The target is a head-to-tail stopper protein from Micrococcales. Its binding site combines nonpolar and aromatic side chains with charged ones, contributed by helix, strands and loops.

Target sequence: MSELDDFYVHTVTVETLTGTDGYGRELFAAPVILTPPDTGVFVEQKRRMVRDANGAEVISESTVYGRPEAADLFLPGSRVTYRGATSHVLTVALNDSGDLELPDHIQVALT

Starting binder, a 65-residue minibinder: HRSYDLLLEPVPAEIDGEDVTLARVRIRDEDGNRSVIKFRWFSDFDDFLEGLARSGNIRFVRHRN

In silico complex, binder last:
């Protein structure tokens, strides 16, 4: 149980990127629904600058905040659907309490 | 460095006809001084907590259900 659990009031569907086929097409896992009260997330629809996996600065249109145990679902390139709109994961960051004494959470930047 | 007791509360609100969630932080320092801050954006709230953590010790407090 986290001090942030009461904030996770939003539902998303995640299709985790699992690889590419022999033609370079992206392959996605079966959809996983993350929903309150047990698996919910918080979606913030606000543009912000982030750095992608290559270090390039890109614009993120929204951010998902959630529980650390969901981190492996949000691999870069994964599809995330919120309220009927689908975006792709740019970055995922896992914030644990060891360094900053913050409640543990993930921060997922979406296209 | 200083110690803080923080109570973190989601606050439902309506802005421009849309339902949103504000982040309210109730703060008590070692001297018993109390402050309340509300954030429109989760990202600003997250940045604020990081700033406090870098400057002191934090103990999070939750309401009993």

On the target, Asp6 and Phe7 lie in a helix, while Phe42, Glu44, Tyr65 and His105 lie in strands. Loops supply Glu3, Leu4, Lys46 and the stretch from Leu100 to Pro103. Both chains have a Phe42, so watch which is meant. All structures and binding changes here are computed from predicted interfaces, not measured. Each mutant is built on the best design so far and compared with it.

The first mutant changes binder threonine 21 to tryptophan and serine 43 to valine. Thr21, in the second strand, rests against target Phe42, while Ser43, in the helix, hydrogen-bonds to target Glu44 and Lys46. Think of the pair as a large downgrade to predicted binding. No reliable bound arrangement emerges. Tryptophan may be too bulky, and valine lacks serine's hydroxyl, but the effects cannot be separated.

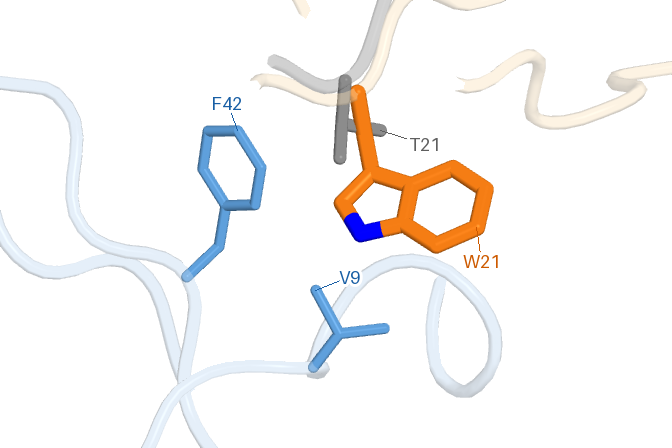
Threonine 21 to tryptophan, overlaid on the earlier pose, with the old side chain gray, the new one orange, and target Val9 and Phe42 blue. Throughout, dashed lines are the polar contacts of just the one model drawn; only those that persist from model to model count as bonds in the text.

Next comes glycine 56 to alanine, in a binder loop that grazes target Glu101. Relative to the starting design, this replacement seems to strongly disfavor complex formation in the model. The binder's placement becomes uncertain, and so faint a contact does not explain why.

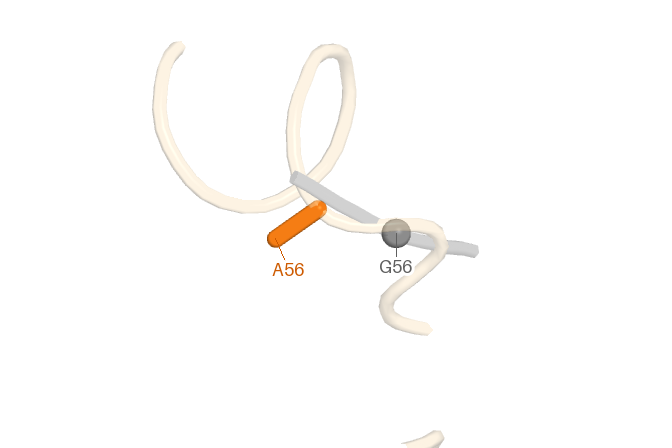
Glycine 56 to alanine, overlaid on the earlier pose, with no target residue near enough to draw.

Another mutant pairs glutamate 9 to methionine with phenylalanine 42 to arginine. Binder Glu9, in the first strand, only brushes target Phe7. Binder Phe42, in the helix, nestles among target Phe7, Phe42 and Tyr65 and makes a backbone hydrogen bond to Glu44. The mutant's predicted grip loosens sharply, leaving no dependable pose. Putting a charge in that aromatic cluster is a plausible cause, though the methionine may contribute.

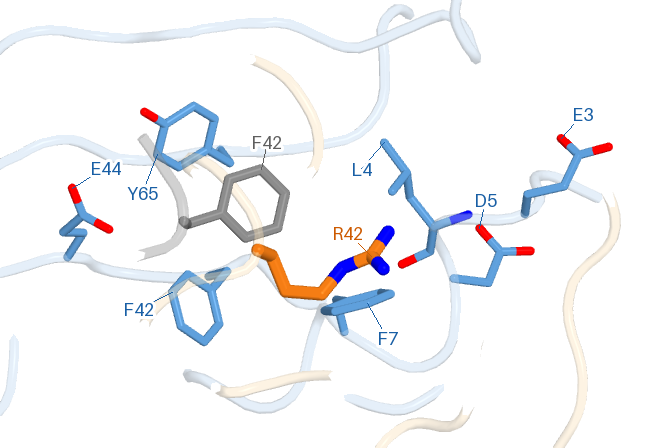
Phenylalanine 42 to arginine, overlaid on the earlier pose, near target Phe7, Phe42, Glu44 and Tyr65.

Now take tryptophan 41 to histidine with arginine 54 to isoleucine. The binder's loop residue Trp41 lies against target Glu44 and Lys46, and its helical Arg54 against target Leu100. Predicted affinity probably sinks below that of the starting design. His41 hardly reaches Glu44, Ile54 has no lasting contact, and binder Phe42 loses its backbone hydrogen bond, although binder Asp46 now leans on target Tyr65 and His105. The smaller side chains may cover too little surface.

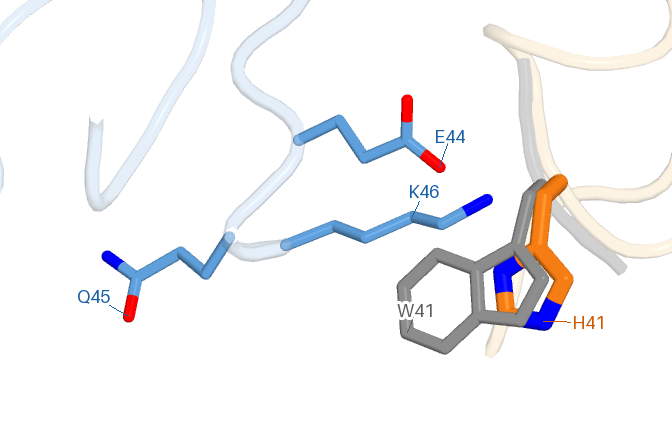
Tryptophan 41 to histidine beside target Glu44, Gln45 and Lys46.

Arginine 64 to leucine alters a loop residue near the binder's end that has no persistent target contact. Think of it as an upgrade to predicted binding. Leu64 makes no lasting contact either, so the interface does not explain the gain. This mutant becomes the best design so far.

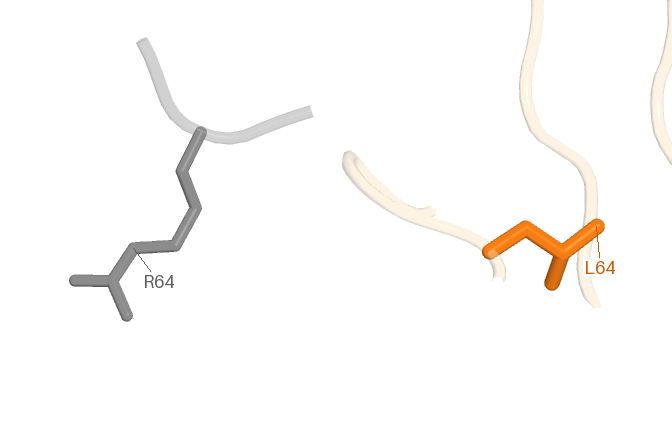
Arginine 64 to leucine, with the old binder overlaid on the new pose and no target residue in drawing range.

Proline 10 to tyrosine changes a first-strand residue that sits against target Asp6 and Phe7. Relative to the best design so far, it seems to strongly disfavor the modelled complex. The binder can no longer be placed with confidence. Compact proline may provide a fit and backbone shape that tyrosine cannot, and it stays.

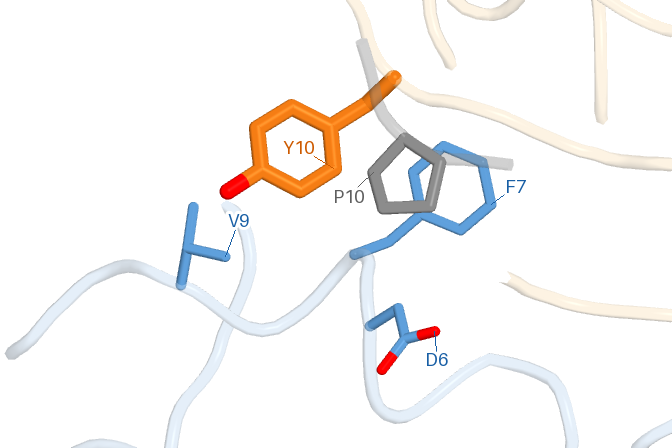
Proline 10 to tyrosine beside target Asp6, Phe7 and Val9.

Two helix replacements come together in serine 43 to threonine and alanine 53 to leucine. Binder Ser43 hydrogen-bonds to target Glu44 and Lys46, and Ala53 touches target Leu102. The computed grip loosens greatly, and no trustworthy pose remains. Threonine keeps a hydroxyl, so added bulk at either position may be the trouble.

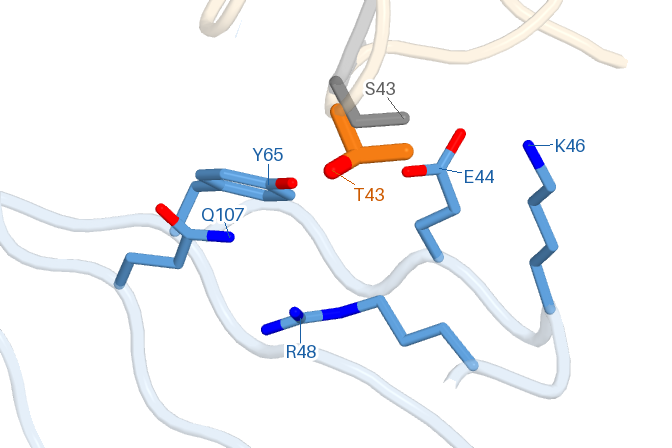
Serine 43 to threonine near target Glu44, Lys46 and Tyr65.

Phenylalanine 45 to methionine replaces a ring on the binder's helix that contacts target Leu4 and Phe7. Predicted affinity probably stays level with the best design so far. Met45 keeps only the Phe7 contact, which suggests that a flexible nonpolar chain does enough here. Phe45 is retained.

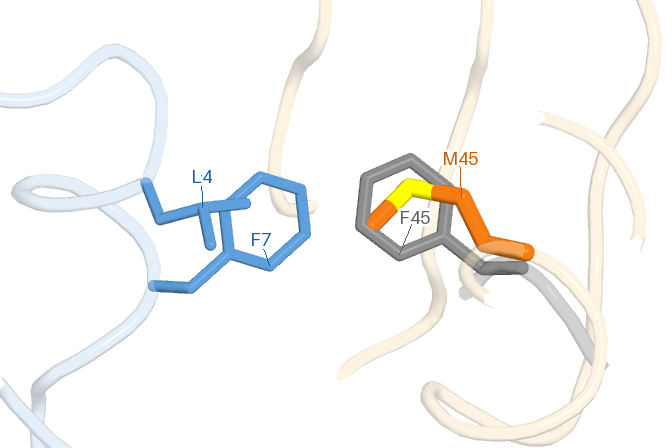
Phenylalanine 45 to methionine beside target Leu4 and Phe7.

The next mutant combines lysine 38 to valine, in the binder's third strand, with glycine 56 to alanine in the loop. Neither old residue consistently touches the target at this stage. Think of the combination as an upgrade to predicted binding, and both replacements are carried forward. Neither new residue holds a contact that would explain it. Valine suits strands and might steady the fold. Ala56 fared very badly alone, but that was before Leu64, so neither replacement can take sole credit.

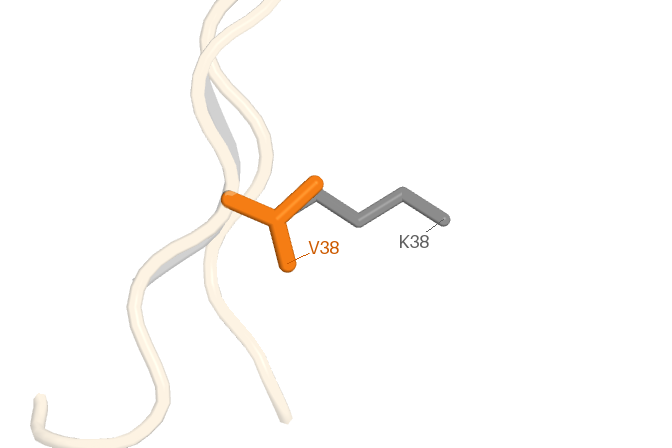
Lysine 38 to valine, with no target residue close enough to show.

Aspartate 46 to serine changes a binder helix residue that hydrogen-bonds to target His105. Relative to the best design so far, it seems to disfavor complex formation in the model. Ser46 bonds to target Asn95 and His105. Elsewhere, the binder picks up contacts with target Ser97 and Pro103, while its Ala53, Arg54 and Phe60 let go of Leu102, Leu100 and Glu3, respectively. The new hydrogen bond apparently does not pay for this rearrangement.

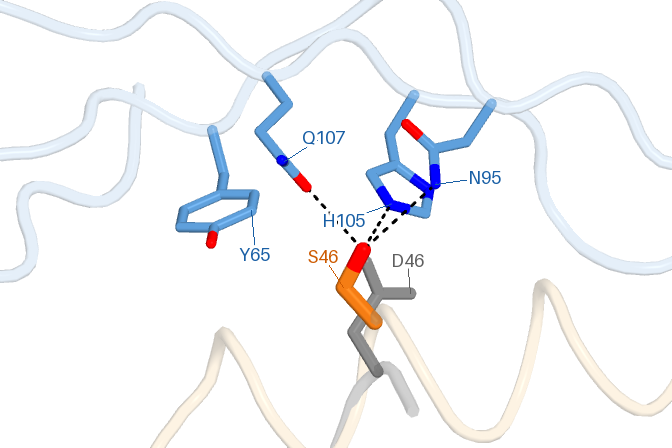
Aspartate 46 to serine among target Tyr65, Asn95, His105 and Gln107.

Phenylalanine 42 to histidine alters the binder ring now surrounded by target Leu4, Phe7, Phe42 and Tyr65. The mutant's predicted grip loosens drastically, and the model finds no convincing placement. This replacement stands alone, so it suggests that a smaller, more polar ring suits the greasy cluster poorly, as arginine may have too.

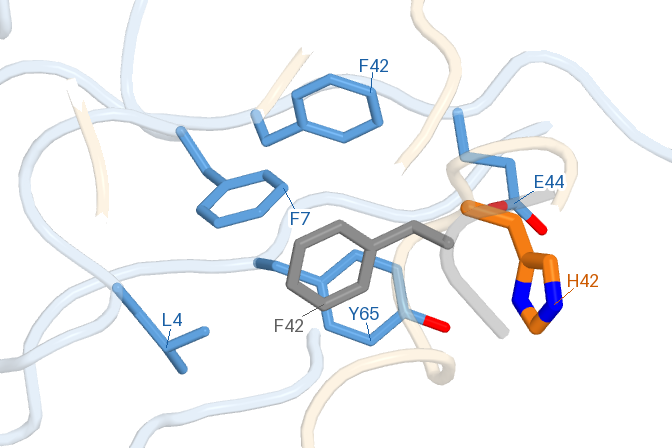
Phenylalanine 42 to histidine, overlaid on the earlier pose, among target Leu4, Phe7, Phe42, Glu44 and Tyr65.

Alanine 53 to glycine removes a methyl group from the binder's helix where it meets target Leu100 and Leu102. Computed affinity probably stays level with the best design so far. Gly53 only skims both leucines, and binder Phe42 loses touch with target Leu4. These contacts seem to add little, and Ala53 remains.

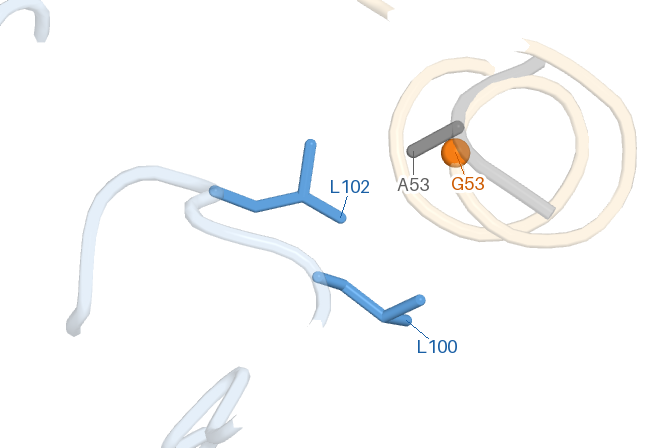
Alanine 53 to glycine beside target Leu100 and Leu102.

Proline 10 to serine is tried with glutamate 50 to glutamine. Binder Pro10 meets target Asp6 and Phe7, and helical Glu50 lies along target Leu102. Think of this pair as a major downgrade to predicted binding. Ser10 keeps both neighbors and hydrogen-bonds to the Asp6 backbone, while Gln50 moves to target Asn95. Despite some gains elsewhere, binder Leu8, Ala53 and Arg54 lose target Phe7, Leu102 and Leu100, respectively. Poorer nonpolar packing may be responsible, arising from either replacement.

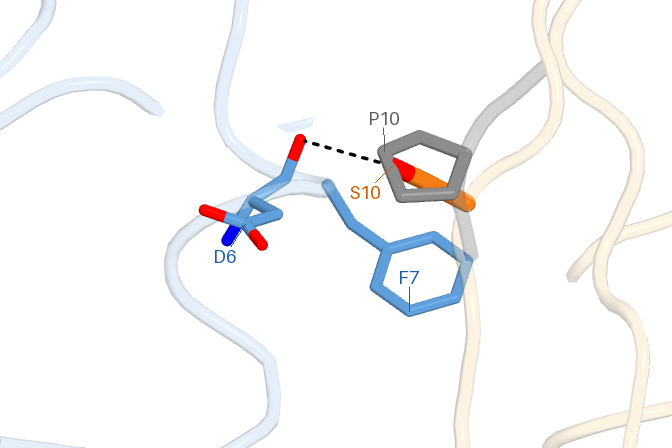
Proline 10 to serine beside target Asp6 and Phe7.

Aspartate 44 to asparagine neutralizes a binder helix residue that initially formed a salt bridge with target Lys46 but now just brushes it. Relative to the best design so far, it seems to heavily disfavor the predicted complex. No well-defined pose results. Charge attraction may still matter, although the slight contact hardly accounts for so large a loss.

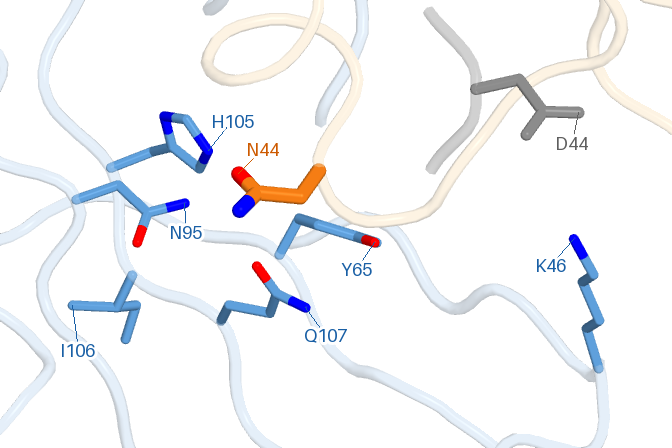
Aspartate 44 to asparagine, overlaid on the earlier pose, with target Lys46, Tyr65, Asn95 and His105.

Tryptophan 41 to tyrosine accompanies aspartate 46 to tyrosine. Binder Trp41 covers target Glu44 and Lys46, and Asp46 bonds to target His105. Predicted affinity probably sinks below the best design so far. Tyr41 keeps both contacts, and Tyr46 meets target Leu102 and His105 while hydrogen-bonding to the Pro103 backbone. However, binder Phe42 parts from target Phe7, so the new rings may be accommodated at the aromatic cluster's expense.

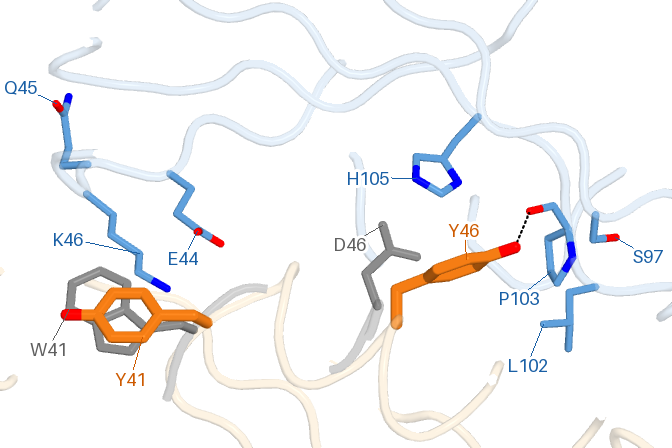
Aspartate 46 to tyrosine and tryptophan 41 to tyrosine, with target Glu44, Lys46, Leu102, Pro103 and His105.

Aspartate 46 to leucine puts a nonpolar side chain in place of the one that hydrogen-bonds to target His105. The mutant's predicted grip tightens, and the replacement is kept. Leu46 settles against target Leu4, Tyr65 and His105, although binder Phe42 gives up Leu4 and binder Phe60 gives up Leu102. Leucine probably extends the nonpolar interface with a fit that polar aspartate and serine, and perhaps bulky tyrosine, cannot offer.

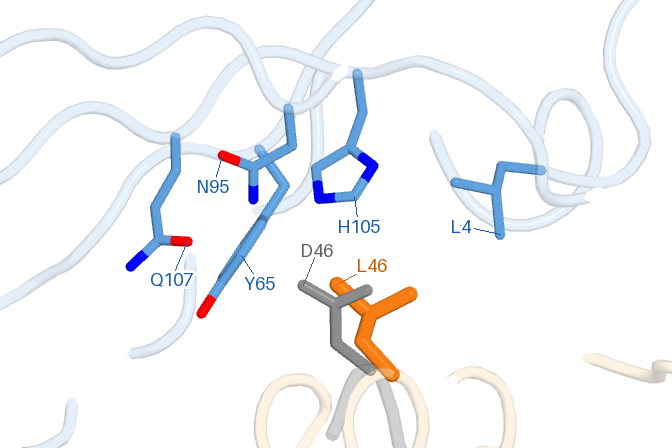
Aspartate 46 to leucine among target Leu4, Tyr65 and His105.

The best design overall carries lysine 38 to valine, aspartate 46 to leucine, glycine 56 to alanine and arginine 64 to leucine. Its predicted binding is far better than the starting design's, and its interface is modelled with confidence.

Final sequence: HRSYDLLLEPVPAEIDGEDVTLARVRIRDEDGNRSVIVFRWFSDFLDFLEGLARSANIRFVRHLN

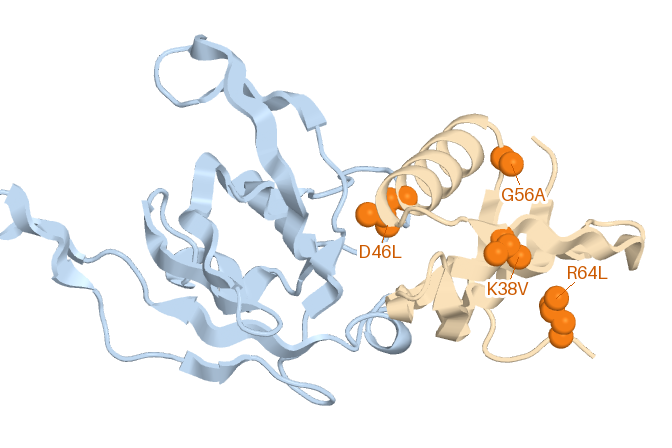
The whole final complex, with the target pale blue, the binder pale orange and side chains that differ from the start as orange spheres.

The predictions favor a binder whose helix presents nonpolar side chains to target Leu4, Phe7, Phe42 and Tyr65. That means phenylalanine at binder position 42, phenylalanine or methionine at 45, and leucine at 46, which also reaches target His105. From the binder's strands, Leu8, Pro10 and Ala23 gather around target Phe7, and Thr21 meets target Phe42. Beside this patch, the predictions favor binder Trp41 lying over target Glu44 and Lys46, a small Ser43 hydrogen-bonding to Glu44, and an acidic residue, aspartate, at binder position 44. Binder Glu50, Ala53, Arg54 and Phe60 line the target loop from Leu100 to Pro103, with glycine tolerated at 53. Val38, Ala56 and Leu64 belong to the favored binder for reasons its contacts do not reveal.

The predictions argue most directly against histidine at binder position 42, tyrosine at 10, asparagine at 44 and serine at 46, and against Ala56 on its own. Paired replacements also counsel caution with extra bulk at 21, 43 or 53, arginine at 42, and smaller rings at 41. Above all, they discourage trading established nonpolar contacts for an extra hydrogen bond.